Target, a peptide chain release factor N(5)-glutamine methyltransferase from Eubacteriales (possibly one domain of it): MPRPDTEPLVEEIIELTKDKKMLNIVDIGTGSGAISVSLAKYIDNCHVYSLDISEKALSIGKKNAISNKVNSKIDFIESNLFSGIKDKNIKLDLIVSNPPYIRKKDIDTLHTQVKDYEPYIALEGGEDGLDFYRSITKESVCYLKDGGILAFEVGHDQAKDVYDIMKDNGYSKIYTKKDLQGIDRVVIGYKL
Starting binder, a nanobody numbered sequentially along the chain: QVQLVESGGGLVQAGGSLRLSCAASGFTFSLLMTWWYRQAPGKEREWVAAIEYDGAFTWYADSVKGRFTISRDNAKNTVYLQMNSLKPEDTAVYYCNVLTRSRSRGLEDYWGQGTQVTVSA

Predicted complex (target, then binder):
Amino acid sequence: MPRPDTEPLVEEIIELTKDKKMLNIVDIGTGSGAISVSLAKYIDNCHVYSLDISEKALSIGKKNAISNKVNSKIDFIESNLFSGIKDKNIKLDLIVSNPPYIRKKDIDTLHTQVKDYEPYIALEGGEDGLDFYRSITKESVCYLKDGGILAFEVGHDQAKDVYDIMKDNGYSKIYTKKDLQGIDRVVIGYKL
Amino acid sequence: QVQLVESGGGLVQAGGSLRLSCAASGFTFSLLMTWWYRQAPGKEREWVAAIEYDGAFTWYADSVKGRFTISRDNAKNTVYLQMNSLKPEDTAVYYCNVLTRSRSRGLEDYWGQGTQVTVSA
């Protein structure tokens, strides 16, 4: 089972995709791989690209994929947002993310990697904690197929702002899902 | 002051061509990825094309791939959209857009006022 804080996102994706054939999926900021492993486990016909800036997180994600016997369905890629797949000409059915808030003091480490690979994109959460949602949504239009899905887990009180970010970038059929406590936790949008 | 100004729109017959320009001022445009969007009357805004800050990578919506070409001239702080084989379905207001850091809120979208493209049958 996914962690409690990612369970509504994974459950909604499984429901949305239950009648689909083969799915190409990206998990941005995969961390320990919880979302990727759960999707690979419960979606029969999928391939997941699990992207993270942290090699340590990717190493943990690989171990979790092996333990759950889904490692053949997941590629773990060091990446600043989409940079690790930029030159692979991949068109995606689904982009999913539970973006972390990155503190300003941690940016110096990421800035070195950004300088070497993606020099113009800042990796801060910003003052309002929404910079990752803005960056991922803006770039996602370049990688999703028409009809593709962008799915976020959101923090407390972020759902409306993330909804608006998606709408401003041309996503449609945007909706939210609540967790068991009645808090909006998931935002889903379609690239049409 | 941050400003994006689109130009080059107009009326053209189907099969024709137009070249749109997006000129930037008030920020370091040569460090920014740039997007083109369009919006037809009564429809939602639609992504068209994107170009990385140095021009090394470009992306296109399926509806325009093979017909439109995005390019940039960083010495002139300008991004271009060359539109060939235009169809009536391409009729829209075209907007250029950047995402960059504001002083008060982190990353924010900046949009131009748009330029009208009308393709007659």
């Amino acid at each position: 089972m996914p962690r409690p804080d990612t369970e509504p996102l994974v459950e909604e994706i499984i429901e949305l995709t239950k009648d689909k054939k083969m799915l190409n999926i990206v998990d941005i900021g995969t961390g320990s791989g919880a979302i990727s492993v759960s999707l690979a486990k419960y979606i029969d016909n999928c391939h997941v690209y699990s992207l993270d800036i942290s090699e340590k997180a990717l190493s943990i994600g690989k171990k979790n994929a092996i333990s759950n016997k889904v490692n053949s369905k997941i590629d773990f890629i060091e990446s600043n947002l989409f940079s690790g797949i930029k030159d692979k000409n991949i068109k995606l059915d689904l982009i999913v993310s539970n973006p972390p808030y990155i503190r300003k003091k941690d940016i110096d480490t990421l800035h070195t990697q950004v300088k070497d690979y993606e020099p113009y994109i800042a990796l801060e959460g910003g003052e309002d904690g929404l910079d990752f949602y803005r960056s991922i949504t803006k770039e996602s239009v370049c990688y999703l197929k028409d009809g593709g899905i962008l799915a976020f887990e959101v923090g407390h009180d972020q759902a409306k702002d993330v909804y608006d970010i998606m709408k401003d970038n041309g996503y449609s059929k945007i909706y939210t899902k609540k967790d068991l406590q009645g808090i909006d936790r998931v935002v889903i949008g379609y690239k049409l | 002051q941050v400003q994006l100004v689109e130009s080059g729109g107009g009326l053209v017959q189907a099969g024709g061509s137009l070249r749109l320009s997006c000129a930037a001022s008030g920020f370091t445009f040569s460090l920014l990825m740039t997007w083109w969007y369009r919006q037809a009357p009564g429809k939602e805004r639609e992504w068209v094309a994107a170009i990385e800050y140095d021009g090394a990578f470009t992306w296109y919506a399926d509806s325009v791939k093979g017909r439109f070409t995005i390019s940039r001239d960083n010495a002139k702080n300008t991004v271009y959209l060359q539109m060939n084989s235009l169809k009536p379905e391409d009729t829209a207001v075209y907007y250029c857009n950047v995402l960059t850091r504001s002083r008060s809120r982190g990353l924010e979208d900046y949009w131009g006022q748009g330029t009208q493209v009308t393709v007659s049958a």

Every structure and every binding outcome described here was computed in silico; none was measured.

## E52->A

The binder's E52, in CDR2, packs against the target's K86 and forms a salt bridge with it. After E52->A, does the binder bind the target more or less avidly?

Less avidly, it seems, and the predicted drop is large. The modelled mutant no longer settles into a dependable binding mode, so no new contacts can be read for A52. Alanine carries no charge, so the likely reason is that nothing at this position can pair with the positive K86. The starting design remains the incumbent, with E52 in place.

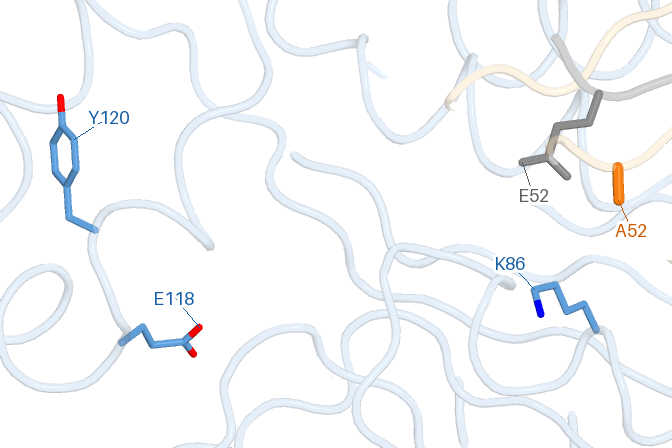
The mutation E52->A in close-up, with the old side chain in gray, the new one in orange and the target's K86, E118 and Y120 in blue. In every panel, a dashed line is a polar contact in that particular model; the description keeps to bonds found in a majority of the models.

## G106->N

G106 lies in CDR3, where it makes only slight contact with the target's D131. Glycine has no side chain to offer; asparagine brings a small polar one. What's the binding outcome of G106->N?

An improvement, according to the prediction, and a clear one. The side chain of N106 now hydrogen bonds to the backbone of the target's E127 and D128, and also to D128 itself. A polar, uncharged amide is well suited to such bonds, which probably accounts for the gain. This mutant becomes the incumbent, and N106 is carried forward.

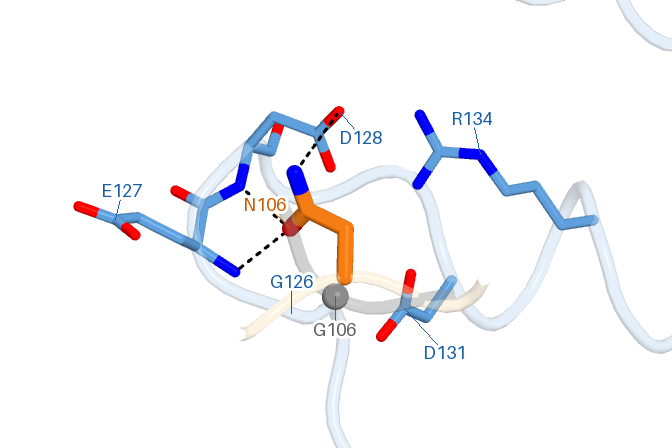
The mutation G106->N in close-up, with the target's G126, E127, D128, D131 and R134.

## R101->A with L107->F

Two CDR3 residues change together, and both meet the target's D131. R101 forms a salt bridge with it; L107 packs against it and hydrogen bonds to it through its own backbone. Does R101->A with L107->F undermine what the incumbent already does well against the target?

Yes, the prediction says it undermines it severely. The model offers no trustworthy placement for this mutant, so the fate of either contact is unknown. Alanine cannot replace arginine's positive charge, and phenylalanine is bulkier than leucine. Either change could be harmful, but the pair doesn't show which one is. Both mutations are dropped.

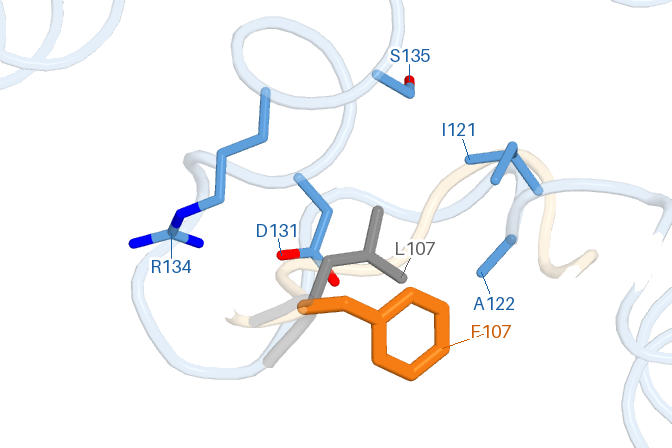
The mutation L107->F laid onto the incumbent's pose, with the target's I121, A122, D131, R134 and S135.

## E52->T with Y53->V

Back in CDR2, E52 holds its salt bridge with the target's K86, while its neighbor Y53 just grazes the target's Y120. In which direction does E52->T with Y53->V push binding?

Downward, by a large predicted margin. Once again the modelled complex loses any reliable arrangement. Threonine is polar but uncharged, so it can't restore the salt bridge with K86, a likely part of the problem. Y53->V came along at the same time, though, so its share remains unknown. The incumbent keeps E52 and Y53.

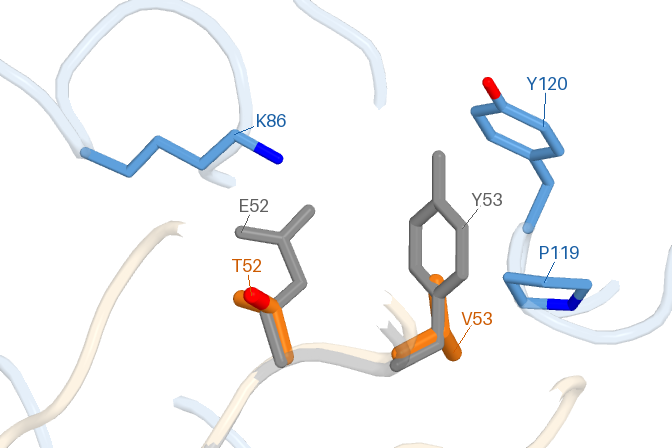
The mutations E52->T and Y53->V laid onto the incumbent's pose, with the target's K86, P119 and Y120.

## W35->L

W35, in CDR1, packs against the target's K138 and E139, and its side chain hydrogen bonds to the backbone of K138. Would W35->L be a step backward for this binder?

Yes, binding is predicted to worsen greatly. No dependable interface emerges from the model, so L35 has no contacts to report. Leucine is also hydrophobic, but it is smaller, lacks an aromatic ring and can't hydrogen bond through its side chain. Losing that broad surface, that bond or both is the probable cause. W35 stays.

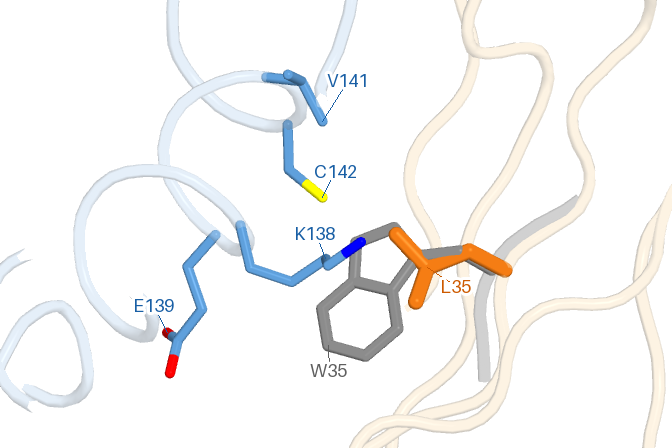
The mutation W35->L laid onto the incumbent's pose, with the target's K138, E139, V141 and C142.

## L32->I with Y53->K

Neither of these binder residues does much at the interface. L32, in CDR1, has no lasting contact with the target, and Y53, in CDR2, only brushes the target's Y120. After L32->I with Y53->K, does the binder bind the target more or less avidly?

More avidly, it seems, with a large predicted gain. Yet neither I32 nor K53 acquires a lasting contact of its own. The changes appear elsewhere: M33 now packs against the target's E139, and Y37 hydrogen bonds to K138. In exchange, W35 gives up its hydrogen bond to the backbone of K138 and W47 no longer packs against K191. These contacts don't clearly explain so large a gain, and the pair doesn't reveal which mutation matters. Both are carried forward, so the incumbent now has I32, K53 and N106.

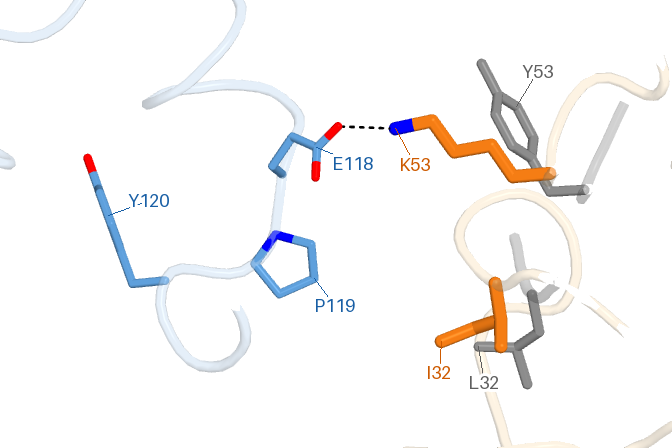
The mutations Y53->K and L32->I in close-up, with the target's E118, P119 and Y120.

## L107->V

L107 in CDR3 packs against the target's D131 and hydrogen bonds to it through its backbone. Valine is hydrophobic too, but shorter. What's the binding outcome of L107->V?

A reduction, and a large one in the prediction. Surprisingly, the modelled V107 keeps both kinds of contact with D131, so the listed contacts don't explain the loss. Valine's smaller side chain may simply fill the space less well. The incumbent keeps L107.

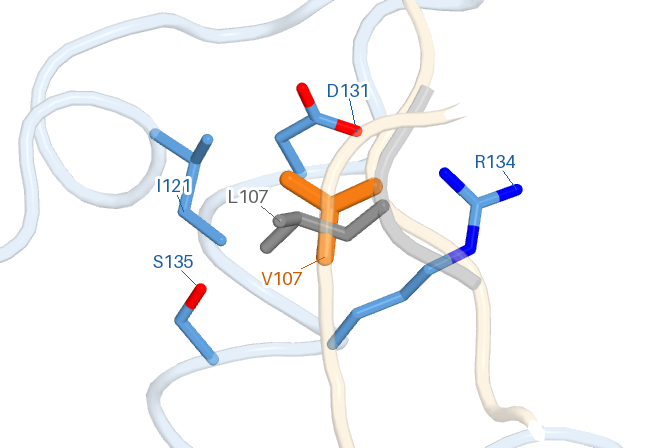
The mutation L107->V in close-up, with the target's I121, D131, R134 and S135.

## L107->I

The same leucine, with the same packing and backbone bond to the target's D131, now gives way to a residue of equal size but different shape. Does L107->I undermine what the incumbent already does well against the target?

Yes, it is predicted to undermine it badly. On paper the contacts even grow: I107 still packs against D131, its backbone hydrogen bonds to both D131 and R134, and Y37 gains a hydrogen bond to N169. The contact list therefore fails to explain the result. Since isoleucine matches leucine in size and greasiness, side-chain shape is a reasonable suspect. L107 remains.

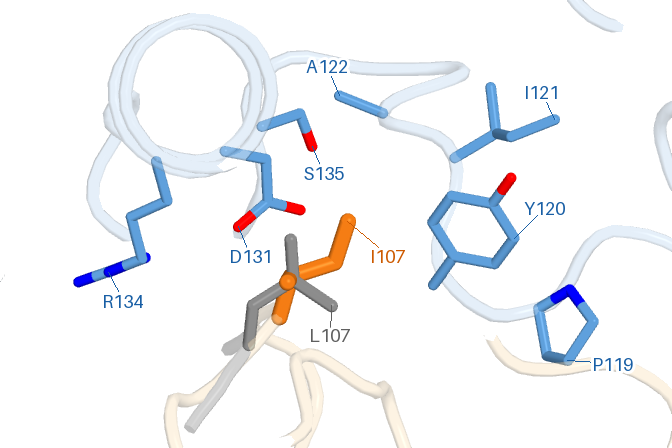
The mutation L107->I in close-up, with target residues including I121, A122, D131, R134 and S135.

## L107->P

Here L107, with its packing and backbone hydrogen bond to the target's D131, is replaced by a residue whose side chain loops back onto the backbone. In which direction does L107->P push binding?

Downward, and far, by the model's reckoning. This mutant yields no believable docked arrangement. Proline is rigid and has less capacity for backbone hydrogen bonding than leucine, which may be what this position can't tolerate. The incumbent is unchanged.

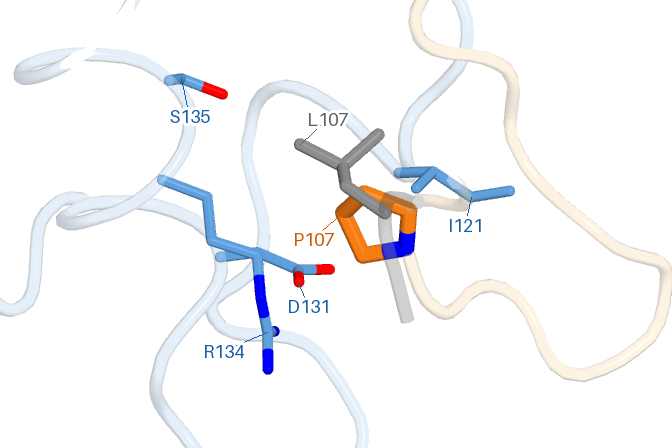
The mutation L107->P laid onto the incumbent's pose, with the target's I121, D131, R134 and S135.

## L99->I with R101->N

Two CDR3 contacts are altered at once: L99 packs against the target's K138, and R101 forms a salt bridge with the target's D131. Would L99->I with R101->N be a step backward for this binder?

Yes, binding is expected to worsen sharply. The model can't place the mutant with any assurance. Asparagine is polar but has no charge to set against D131, a plausible source of trouble. L99->I may contribute as well, and the two can't be separated here. The incumbent retains L99 and R101.

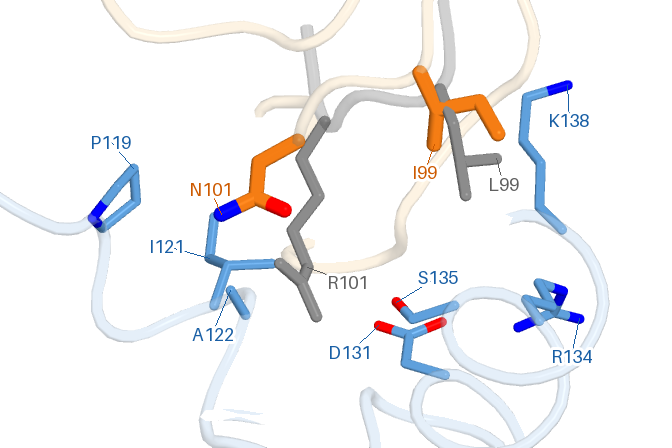
The mutations R101->N and L99->I laid onto the incumbent's pose, with target residues including A122, D131, R134, S135 and K138.

## A50->D with L99->V

A50, in CDR2, has a fleeting contact with the target's C142, while L99 in CDR3 packs against the target's K138. After A50->D with L99->V, does the binder bind the target more or less avidly?

Less avidly, it seems, and the predicted fall is steep. The binding mode dissolves into uncertainty, leaving no contacts to compare. Aspartate puts a charge where a small, nonpolar residue sat, and valine offers less surface than leucine. Either could be to blame. Neither is kept.

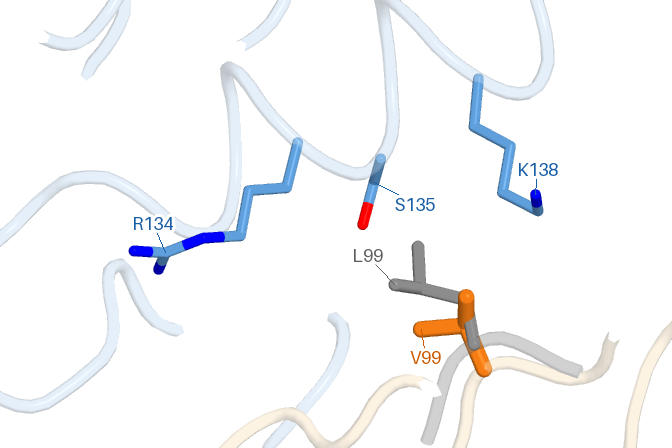
The mutation L99->V laid onto the incumbent's pose, with the target's R134, S135 and K138.

## R101->L with L107->P

Both residues meet the target's D131: R101 by a salt bridge, L107 by packing and a backbone hydrogen bond. What's the binding outcome of R101->L with L107->P?

A reduction, again predicted to be large, with no interface the model can vouch for. L107->P alone was already predicted to be very damaging, so this mutant says little about R101->L. Leucine does lack the charge that pairs with D131. The incumbent stands as before.

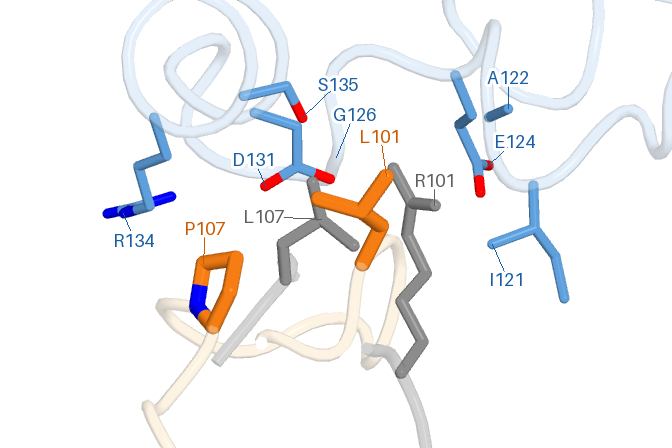
The mutations R101->L and L107->P in close-up, with target residues including E124, G126, D131, R134 and S135.

## W35->E with F57->Y

In the incumbent, W35 in CDR1 packs against the target's K138, E139 and C142, and F57 in CDR2 packs against the target's K86 and D87. Does W35->E with F57->Y undermine what the incumbent already does well against the target?

Yes, profoundly, if the prediction holds. The mutant finds no settled position on the target. Glutamate swaps a large aromatic surface for a negative charge, near the target's own negative E139, which is a likely handicap. F57->Y is the milder change, but its effect isn't isolated. W35 and F57 both stay.

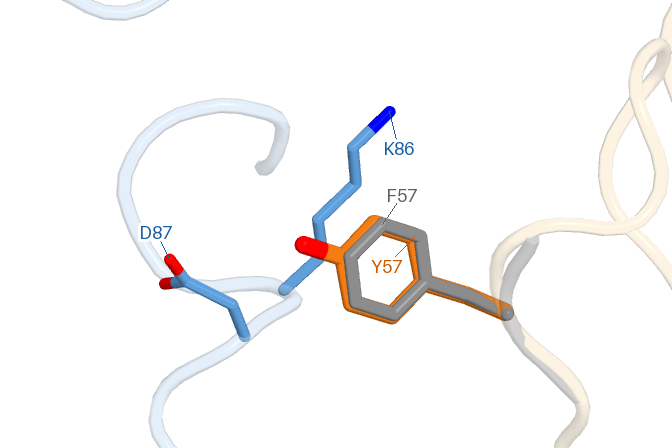
The mutation F57->Y laid onto the incumbent's pose, with the target's K86 and D87.

## F57->I with L107->N

F57 packs against the target's K86 and D87; L107 packs against D131 and bonds to it through its backbone. In which direction does F57->I with L107->N push binding?

Downward, with another large predicted loss and no interpretable interface. Isoleucine removes the aromatic ring at 57, and asparagine puts a polar side chain where a hydrophobic one packed. Both are plausible causes, and the mutant can't apportion them. The incumbent keeps both residues.

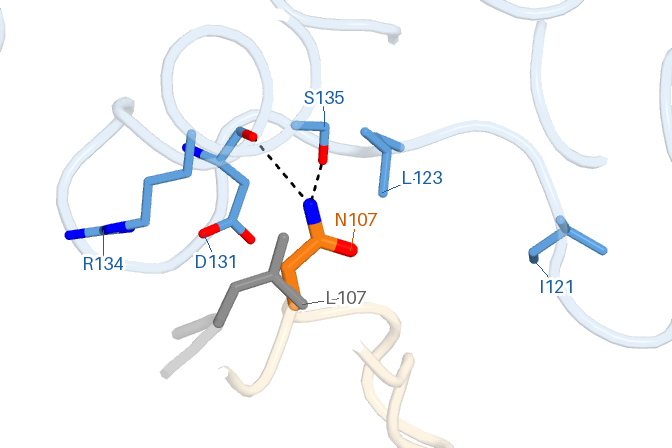
The mutation L107->N in close-up, with the target's I121, L123, D131, R134 and S135.

## F57->Y with N106->K

F57 packs against the target's K86 and D87. N106 hydrogen bonds to the backbone of the target's E127 and D128, and to D128 itself. Would F57->Y with N106->K be a step backward for this binder?

Yes, binding is predicted to worsen, plainly rather than drastically. This time the contacts are readable. Y57 still packs against K86 but no longer against D87. K106 forms a salt bridge with D128 and packs against D128 and R134, but it loses the hydrogen bonds to the backbone and sits near R134, another positive charge. That crowding of like charges may offset the new salt bridge, though the share due to F57->Y is unknown. Neither mutation is adopted.

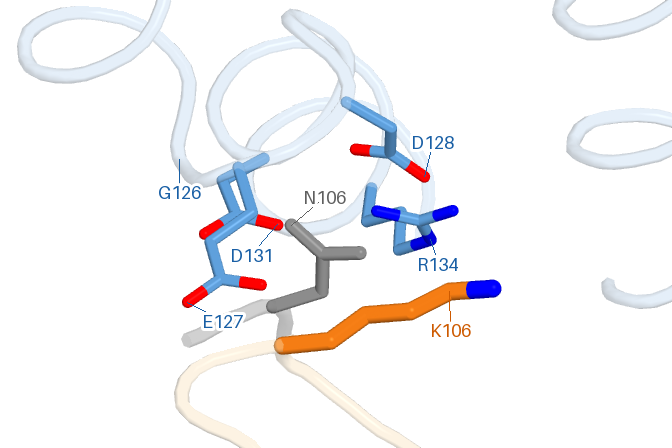
The mutation N106->K in close-up, with the target's G126, E127, D128, D131 and R134.

## Which design leads, and what does this target want?

The best design overall is the incumbent carrying L32->I, Y53->K and G106->N, predicted to bind far better than the start.

Final binder: QVQLVESGGGLVQAGGSLRLSCAASGFTFSLIMTWWYRQAPGKEREWVAAIEKDGAFTWYADSVKGRFTISRDNAKNTVYLQMNSLKPEDTAVYYCNVLTRSRSRNLEDYWGQGTQVTVSA

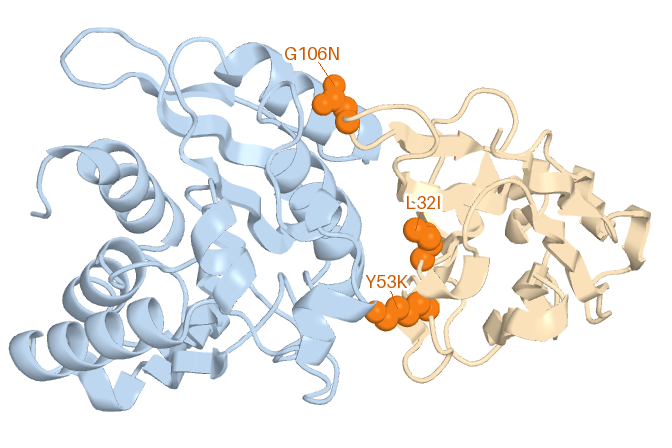
The whole final complex, with the target in pale blue, the binder in pale orange and the side chains that differ from the start as orange spheres.

Around the target's D131, the predictions favor leucine at 107: valine, isoleucine and proline each fail alone, even when the contacts look intact. They also favor a positive residue at 101, though every change there came with another. At 106, a small polar residue that bonds to E127 and D128 is preferred over glycine, and probably over lysine.

Around K138, the predictions favor a broad aromatic at 35 and, less certainly, leucine at 99. Near K86, they favor a negative residue at 52. An aromatic at 57 seems sensible, but tyrosine was never tried alone.

What should a designer avoid? Most clearly, uncharged replacements for E52, a smaller residue at W35 and even conservative swaps at L107. And what deserves a second look? Positions 32 and 53, where a paired change brought a large predicted gain that direct contacts don't explain.